# Side-chain swaps in a nanobody against an SlmA-like domain protein

A mostly helical surface crowded with charged and polar groups is awkward to bind, because each group a partner buries needs something to replace the water it loses. That is the problem at this site on the tetracyclin repressor SlmA-like C-terminal domain-containing protein. All structures and binding outcomes here are computed, not measured.

Target: MTTAAAELETEVRRLRIRIISLTTAQLDEAAPPAASRRAAIREALTEFSQVGSEARPVPELADQNLADQVVVLLEHGLRSARTLPEPDRENRIDTLTEAAVRLRRTLA

Starting nanobody: QVQLVESGGGMVQPGGSLRLSCAASGFTFGVSKLSWVRRAPGKGPEWVSTIRGLFGTTSYAESVEGRFTISRDNAKNTLYLQMNSLKPEDTALYYCAKVVYLYANTKKTYWGQGTQVTVSS

Predicted structure:
Amino acid sequence: MTTAAAELETEVRRLRIRIISLTTAQLDEAAPPAASRRAAIREALTEFSQVGSEARPVPELADQNLADQVVVLLEHGLRSARTLPEPDRENRIDTLTEAAVRLRRTLA
Amino acid sequence: QVQLVESGGGMVQPGGSLRLSCAASGFTFGVSKLSWVRRAPGKGPEWVSTIRGLFGTTSYAESVEGRFTISRDNAKNTLYLQMNSLKPEDTALYYCAKVVYLYANTKKTYWGQGTQVTVSS
């Protein structure tokens, strides 16, 4: 596992833990610049797909699925990046990590 | 919007030291891949150093390794380049750079205005 891959996996675990801890009321709370934490997560899912899944549409599922959707899209983005030559592989992984950290900070 | 503002350049004698700063805003600083790039008179851009990722992994061009140190202060959103044992060939306009990869492998590079370093022989 490369350093970039390990960093992304770390952020995937952090995001999963954070999202599963959020109640419905906490998901409804404003999270500027997003209207709510729920909106921030859904916007981030779109970004993860754009970077790692060729902008494939992300289904809008119920709140209990949000953490799993984050994990699935980020892990898929990591696997997809591994098919790229360097430096594109590392740069793709780093882009996903930046998006993940941005989401985690928005959810704090 | 991404903004990068370099400072700390100046004139120095060979063997001297300078510390460059890059004030950053508009992106997630503490995990970003950020680089120093320099452009000497009459030459193309030359990569100098990169700091990347959550762990702050650093790398250097062979011509500067051992003399230059890249670092960052996440609390101040500031990237640094400590330049020691300066040589006339280090004379250049120094830029802080961020490459952002958009979807479909499209990329965009953000630069600051640059800060001039002049090492007089």

Numbering runs sequentially along each chain, without an antibody scheme. Every swap is in the nanobody, and each mutant is built on and compared with the incumbent, the best design so far.

## Lys33 to Asn, Ala104 to Asn

In CDR1, Lys33 forms a salt bridge with target Glu90 and hydrogen bonds with Asn91 and, through backbone, Glu98. Ala104, in CDR3, grazes target Gln50. Predicted target engagement falls sharply. No reliable pose emerges; the lost charge is a plausible cause, although either swap could contribute.

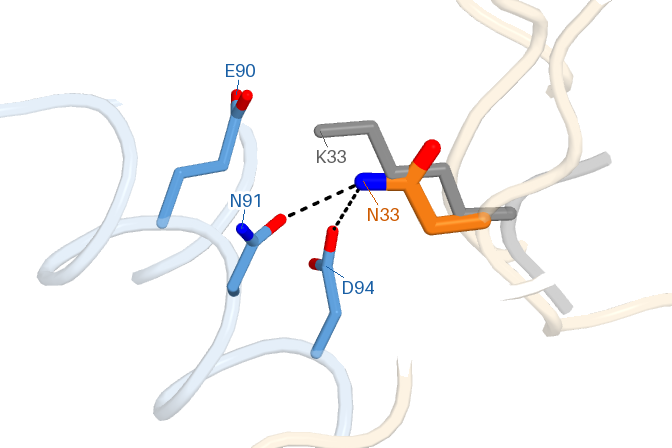
Lys33 to Asn, with the old side chain gray, the new one orange, and target Glu90, Asn91 and Asp94 blue. Each close-up shows one of several predicted models, with close polar atoms joined by dashes; the discussion ignores those that don't recur across predictions.

## Lys33 to Arg

The same lysine, paired with target Glu90, now becomes arginine. It seems from the model that this mutant binds far more strongly, and it becomes the incumbent. Arg33 bridges to both Glu90 and Asp94 and rests against Asn91. Its broad guanidinium, spanning two carboxylates, probably outweighs the backbone hydrogen bonds that nanobody Leu54 and Phe55 lose with target Glu7.

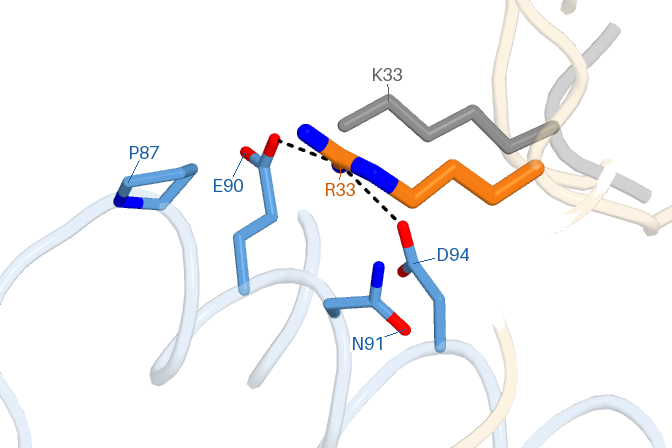
Lys33 to Arg, beside target Pro87, Glu90, Asn91 and Asp94.

## Arg33 to Asn

Arg33 holds target Glu90 and Asp94. If this swap goes ahead, the incumbent is expected to remain much the better binder. The mutant cannot be placed with confidence, presumably because a short, neutral amide supplies neither the reach nor the charge.

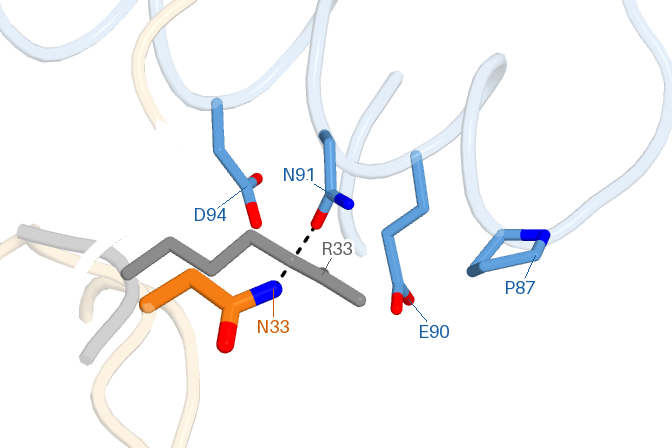
Arg33 to Asn, with target Glu90, Asn91 and Asp94.

## Arg52 to Leu, Tyr101 to Lys

Arg52, in CDR2, pairs with target Glu7, Glu90 and Asp94. Tyr101, in CDR3, hydrogen-bonds to target Asp88 and lies against Asn91 and Arg92. Together the swaps greatly weaken predicted binding. There is no dependable structure to inspect, but removing both a central charge and an aromatic face could explain it.

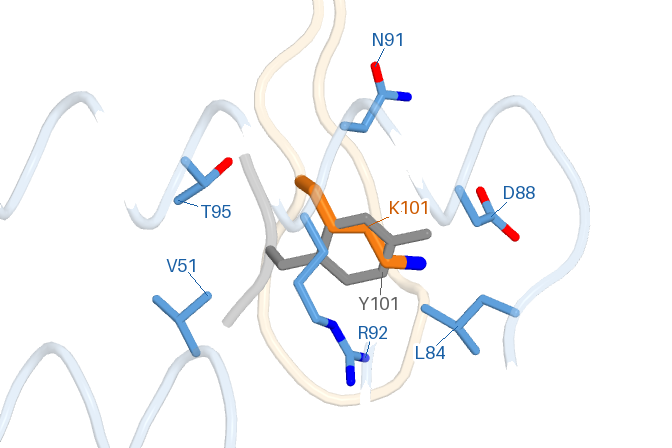
Tyr101 to Lys, among target Asp88, Asn91, Arg92 and Thr95.

## Arg33 to Thr, Arg52 to Lys

These two arginines share target Glu90 and Asp94. Modelled engagement is greatly reduced, with no convincing pose. Keeping a positive charge at 52 is apparently insufficient with threonine at 33, though lysine is not tested alone.

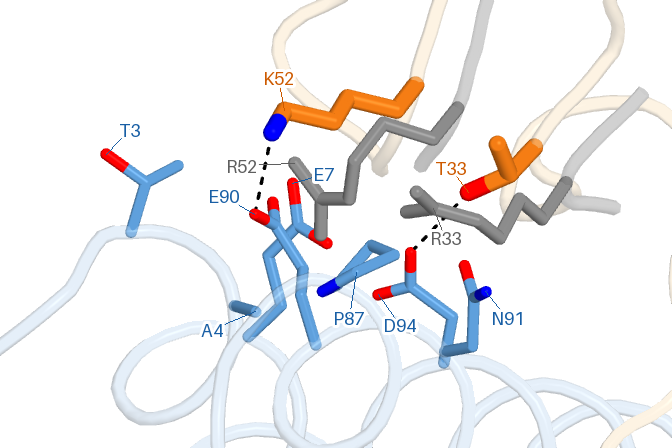
Arg33 to Thr and Arg52 to Lys, near target Glu7, Glu90 and Asp94.

## Arg33 to Ser, Tyr101 to Phe

Serine replaces the arginine bridging target Glu90 and Asp94, while the ring beside target Asp88 loses its hydroxyl. The mutant appears in the prediction to bind far less strongly, and its placement is uncertain. I suspect the serine, since replacing Arg33 alone is already costly.

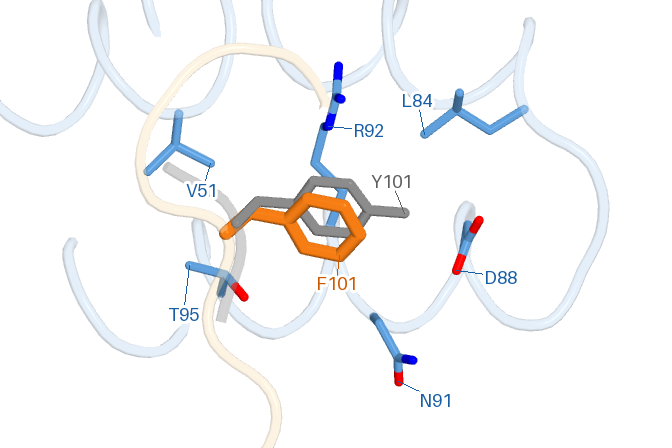
Tyr101 to Phe, with target Leu84, Asp88, Asn91 and Arg92.

## Arg33 to Gln, Tyr103 to Ile

Arg33 sits on target Glu90 and Asp94; Tyr103, in CDR3, shares a backbone hydrogen bond with target Gln50 and touches Ala55. With these swaps, the incumbent stays far ahead in predicted binding. No trustworthy pose results. Glutamine is longer than asparagine but still neutral, which may be the trouble, although isoleucine could also contribute.

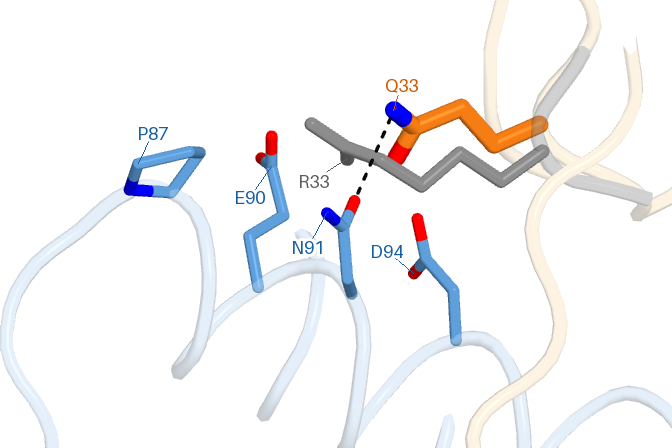
Arg33 to Gln, beside target Glu90, Asn91 and Asp94.

## Arg52 to Val

Besides its salt bridges, Arg52 leans on target Ala4. Valine severely weakens computed binding and leaves no well-defined complex. This swap isolates position 52, and suggests that a short hydrocarbon cannot satisfy the surrounding carboxylates.

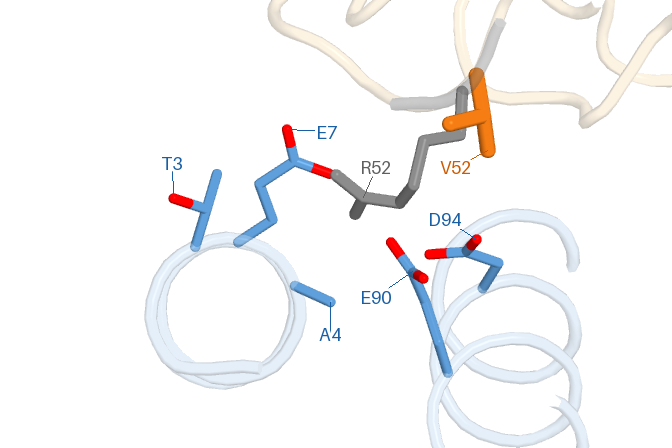
Arg52 to Val, with target Ala4, Glu7, Glu90 and Asp94.

## Val100 to Asn

Val100, in CDR3, only brushes target Asn91 and Thr95. Predicted engagement is reduced, so the incumbent stands. Asn100 scarcely reaches Thr95, while nanobody Tyr101 gains a backbone hydrogen bond to that residue. These contacts do not explain the decline.

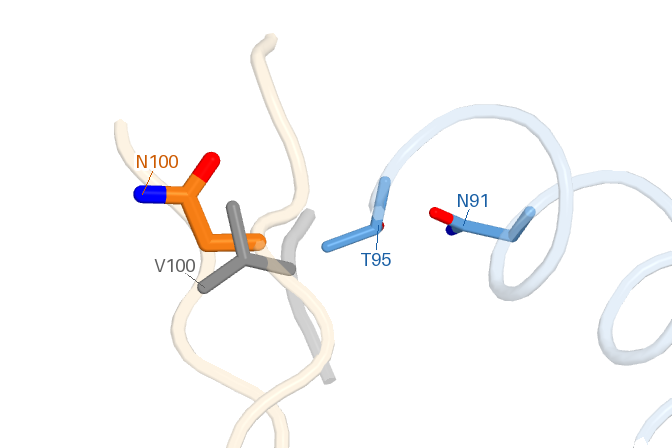
Val100 to Asn, near target Asn91 and Thr95.

## Tyr101 to Phe, Tyr103 to Ser

The tyrosines hydrogen-bond to target Asp88 and, through backbone, Gln50, respectively. This mutant seems to bind more strongly in the model, and both swaps are carried forward. Phe101 loses the Asp88 bond but keeps its packing and adds a backbone hydrogen bond to target Thr95. Ser103 makes little contact, while nanobody Ala104 takes over the Gln50 bond and engages target Glu54 and Arg92. The loop may seat better, though neither swap can claim sole credit.

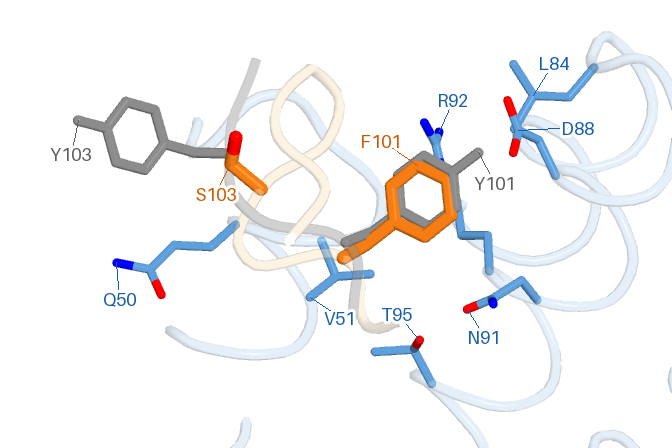
Tyr101 to Phe and Tyr103 to Ser, with target Gln50, Asp88, Arg92 and Thr95.

## Leu34 to Met, Ser103 to Tyr

Leu34, in CDR1, has no persistent target contact, and Ser103 skims target Gln50 and Val51. If both change, the incumbent is predicted to bind far better. Tyr103 bonds to the Val51 backbone and covers target Gly52, Glu54 and Arg92, but nanobody Ala104 leaves Glu54, Val99 loses its bond to target Asn91, and Arg33 its packing against target Glu90. The ring may displace the loop, or methionine may disturb the fold.

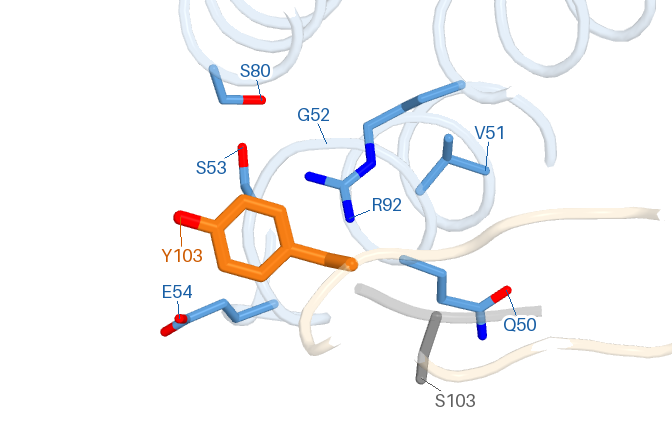
Ser103 to Tyr, with the old binder overlaid on the new pose, near target Val51, Gly52, Glu54 and Arg92.

## Val99 to Tyr, Ala104 to Leu

Both CDR3 residues make backbone hydrogen bonds, Val99 with target Asn91 and Ala104 with Gln50 and Arg92. The pair of swaps improves predicted binding, giving a new incumbent. Tyr99 hardly touches Asn91, whereas Leu104 retains both bonds and nestles against target Gly52, Glu54 and Arg92. That added packing is the likelier explanation, but it is not isolated.

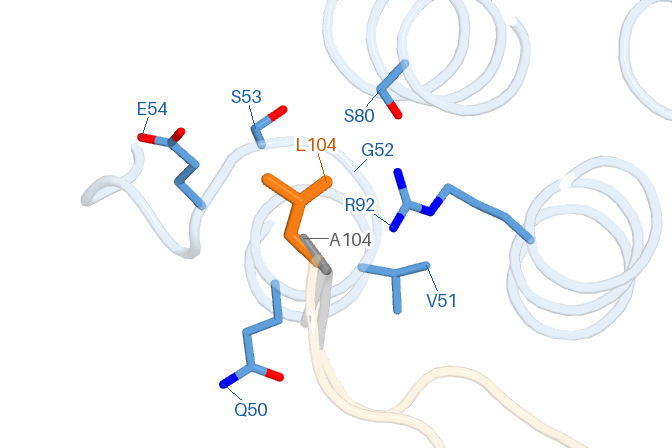
Ala104 to Leu, beside target Gln50, Gly52, Glu54 and Arg92.

## Leu104 to Pro

Leu104 pairs its backbone with that of target Gln50. With proline, computed engagement drops below the incumbent's. Pro104 touches target Val51 and Glu54 and keeps the Arg92 bond, but the Gln50 bond disappears, probably because proline has no amide hydrogen. Nanobody Phe101 also loses its packing against target Thr95.

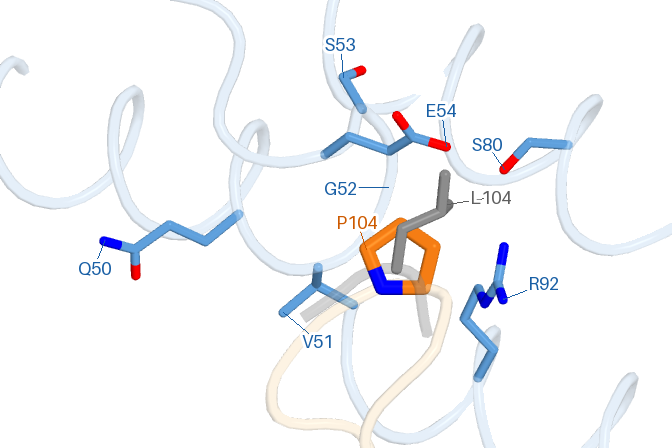
Leu104 to Pro, with target Gln50, Val51, Glu54 and Arg92.

## Gly53 to Arg

Gly53, in CDR2, just reaches target Glu7. The model suggests that this mutant binds far less strongly. Arg53 lands near target Arg14, and nanobody Thr28 loses hold of target Glu98. Charge repulsion may shift the binder, and glycine's backbone freedom may also be missed.

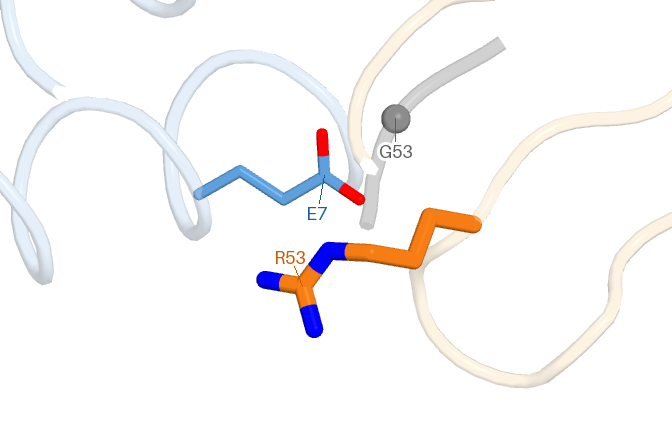
Gly53 to Arg, near target Glu7.

## Thr28 to His, Lys107 to Tyr

Thr28, in CDR1, meets target Glu98 through packing and a backbone hydrogen bond; Lys107, in CDR3, forms a salt bridge with target Asp88. Making both swaps leaves the incumbent much the stronger predicted binder. Without a credible pose, I cannot separate the lost charge from the added bulk.

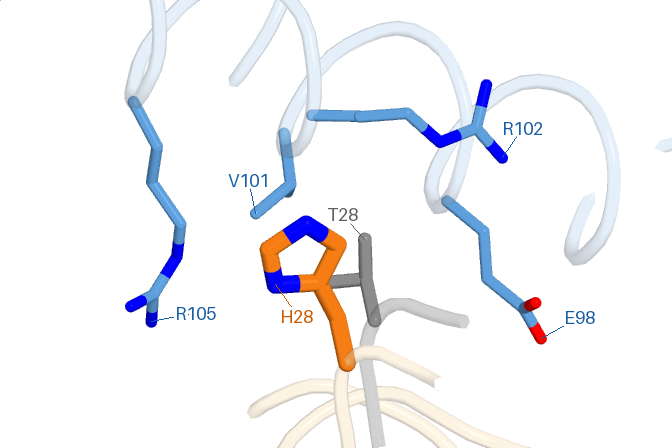
Thr28 to His, with target Glu98, Val101, Arg102 and Arg105.

## Val100 to Glu, Ser103 to Arg

Both make only glancing contact, Val100 with target Asn91 and Thr95, and Ser103 with Gln50, Val51 and Arg92. The swaps weaken modelled binding by a wide margin. Neither new residue gains a firm contact, and nanobody Arg33 loses packing against target Glu90 and Asp94. A carboxylate near this acidic helix may be unwelcome, though Arg103 could share the blame.

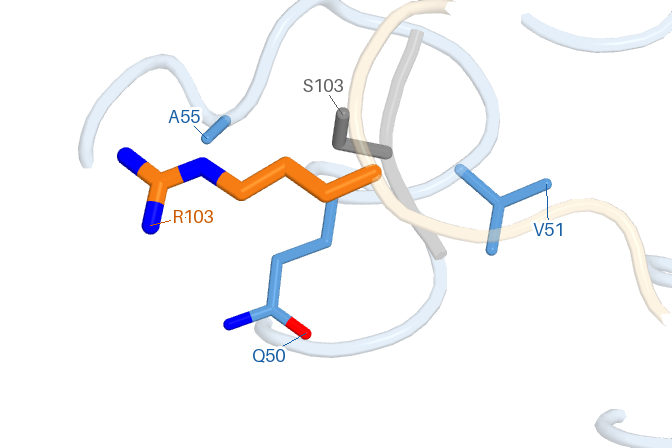
Ser103 to Arg, beside target Gln50, Val51 and Ala55.

## What this target wants from a binder

The best design overall carries Lys33 to Arg, Val99 to Tyr, Tyr101 to Phe, Tyr103 to Ser and Ala104 to Leu. It has a confidently modelled interface and is predicted to bind far better than the start.

Final nanobody: QVQLVESGGGMVQPGGSLRLSCAASGFTFGVSRLSWVRRAPGKGPEWVSTIRGLFGTTSYAESVEGRFTISRDNAKNTLYLQMNSLKPEDTALYYCAKYVFLSLNTKKTYWGQGTQVTVSS

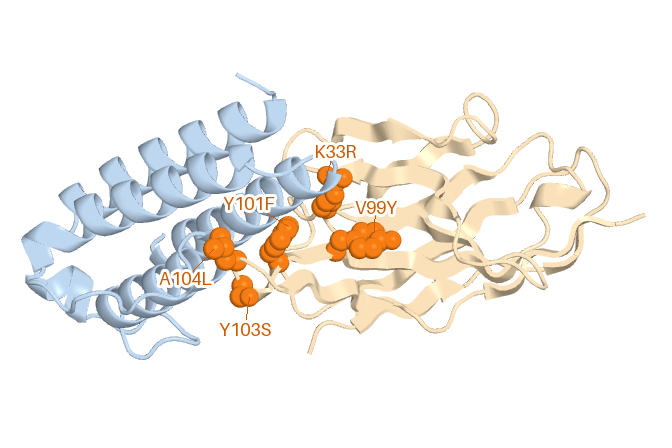
The final complex, with the target pale blue, the binder pale orange, and side chains that differ from the start as orange spheres.

Above all, the predictions favor arginines at nanobody positions 33 and 52, which together engage target Glu7, Glu90 and Asp94. Around them, nanobody Thr28, Val31, Ser32 and Lys98 gather on target Glu98, and Lys107 pairs with target Asp88, although none of these is tested alone.

In CDR3, they favor phenylalanine at 101, a small serine at 103, and leucine at 104, which offers both packing and a free backbone amide. These preferences come from paired swaps, as does the lightly contacting Tyr99.

The predictions argue against replacing either arginine, putting proline at 104, or making position 100 polar. Positive charge also needs careful placement: it is favored where it meets carboxylates, and disfavored at nanobody position 53, beside target Arg14.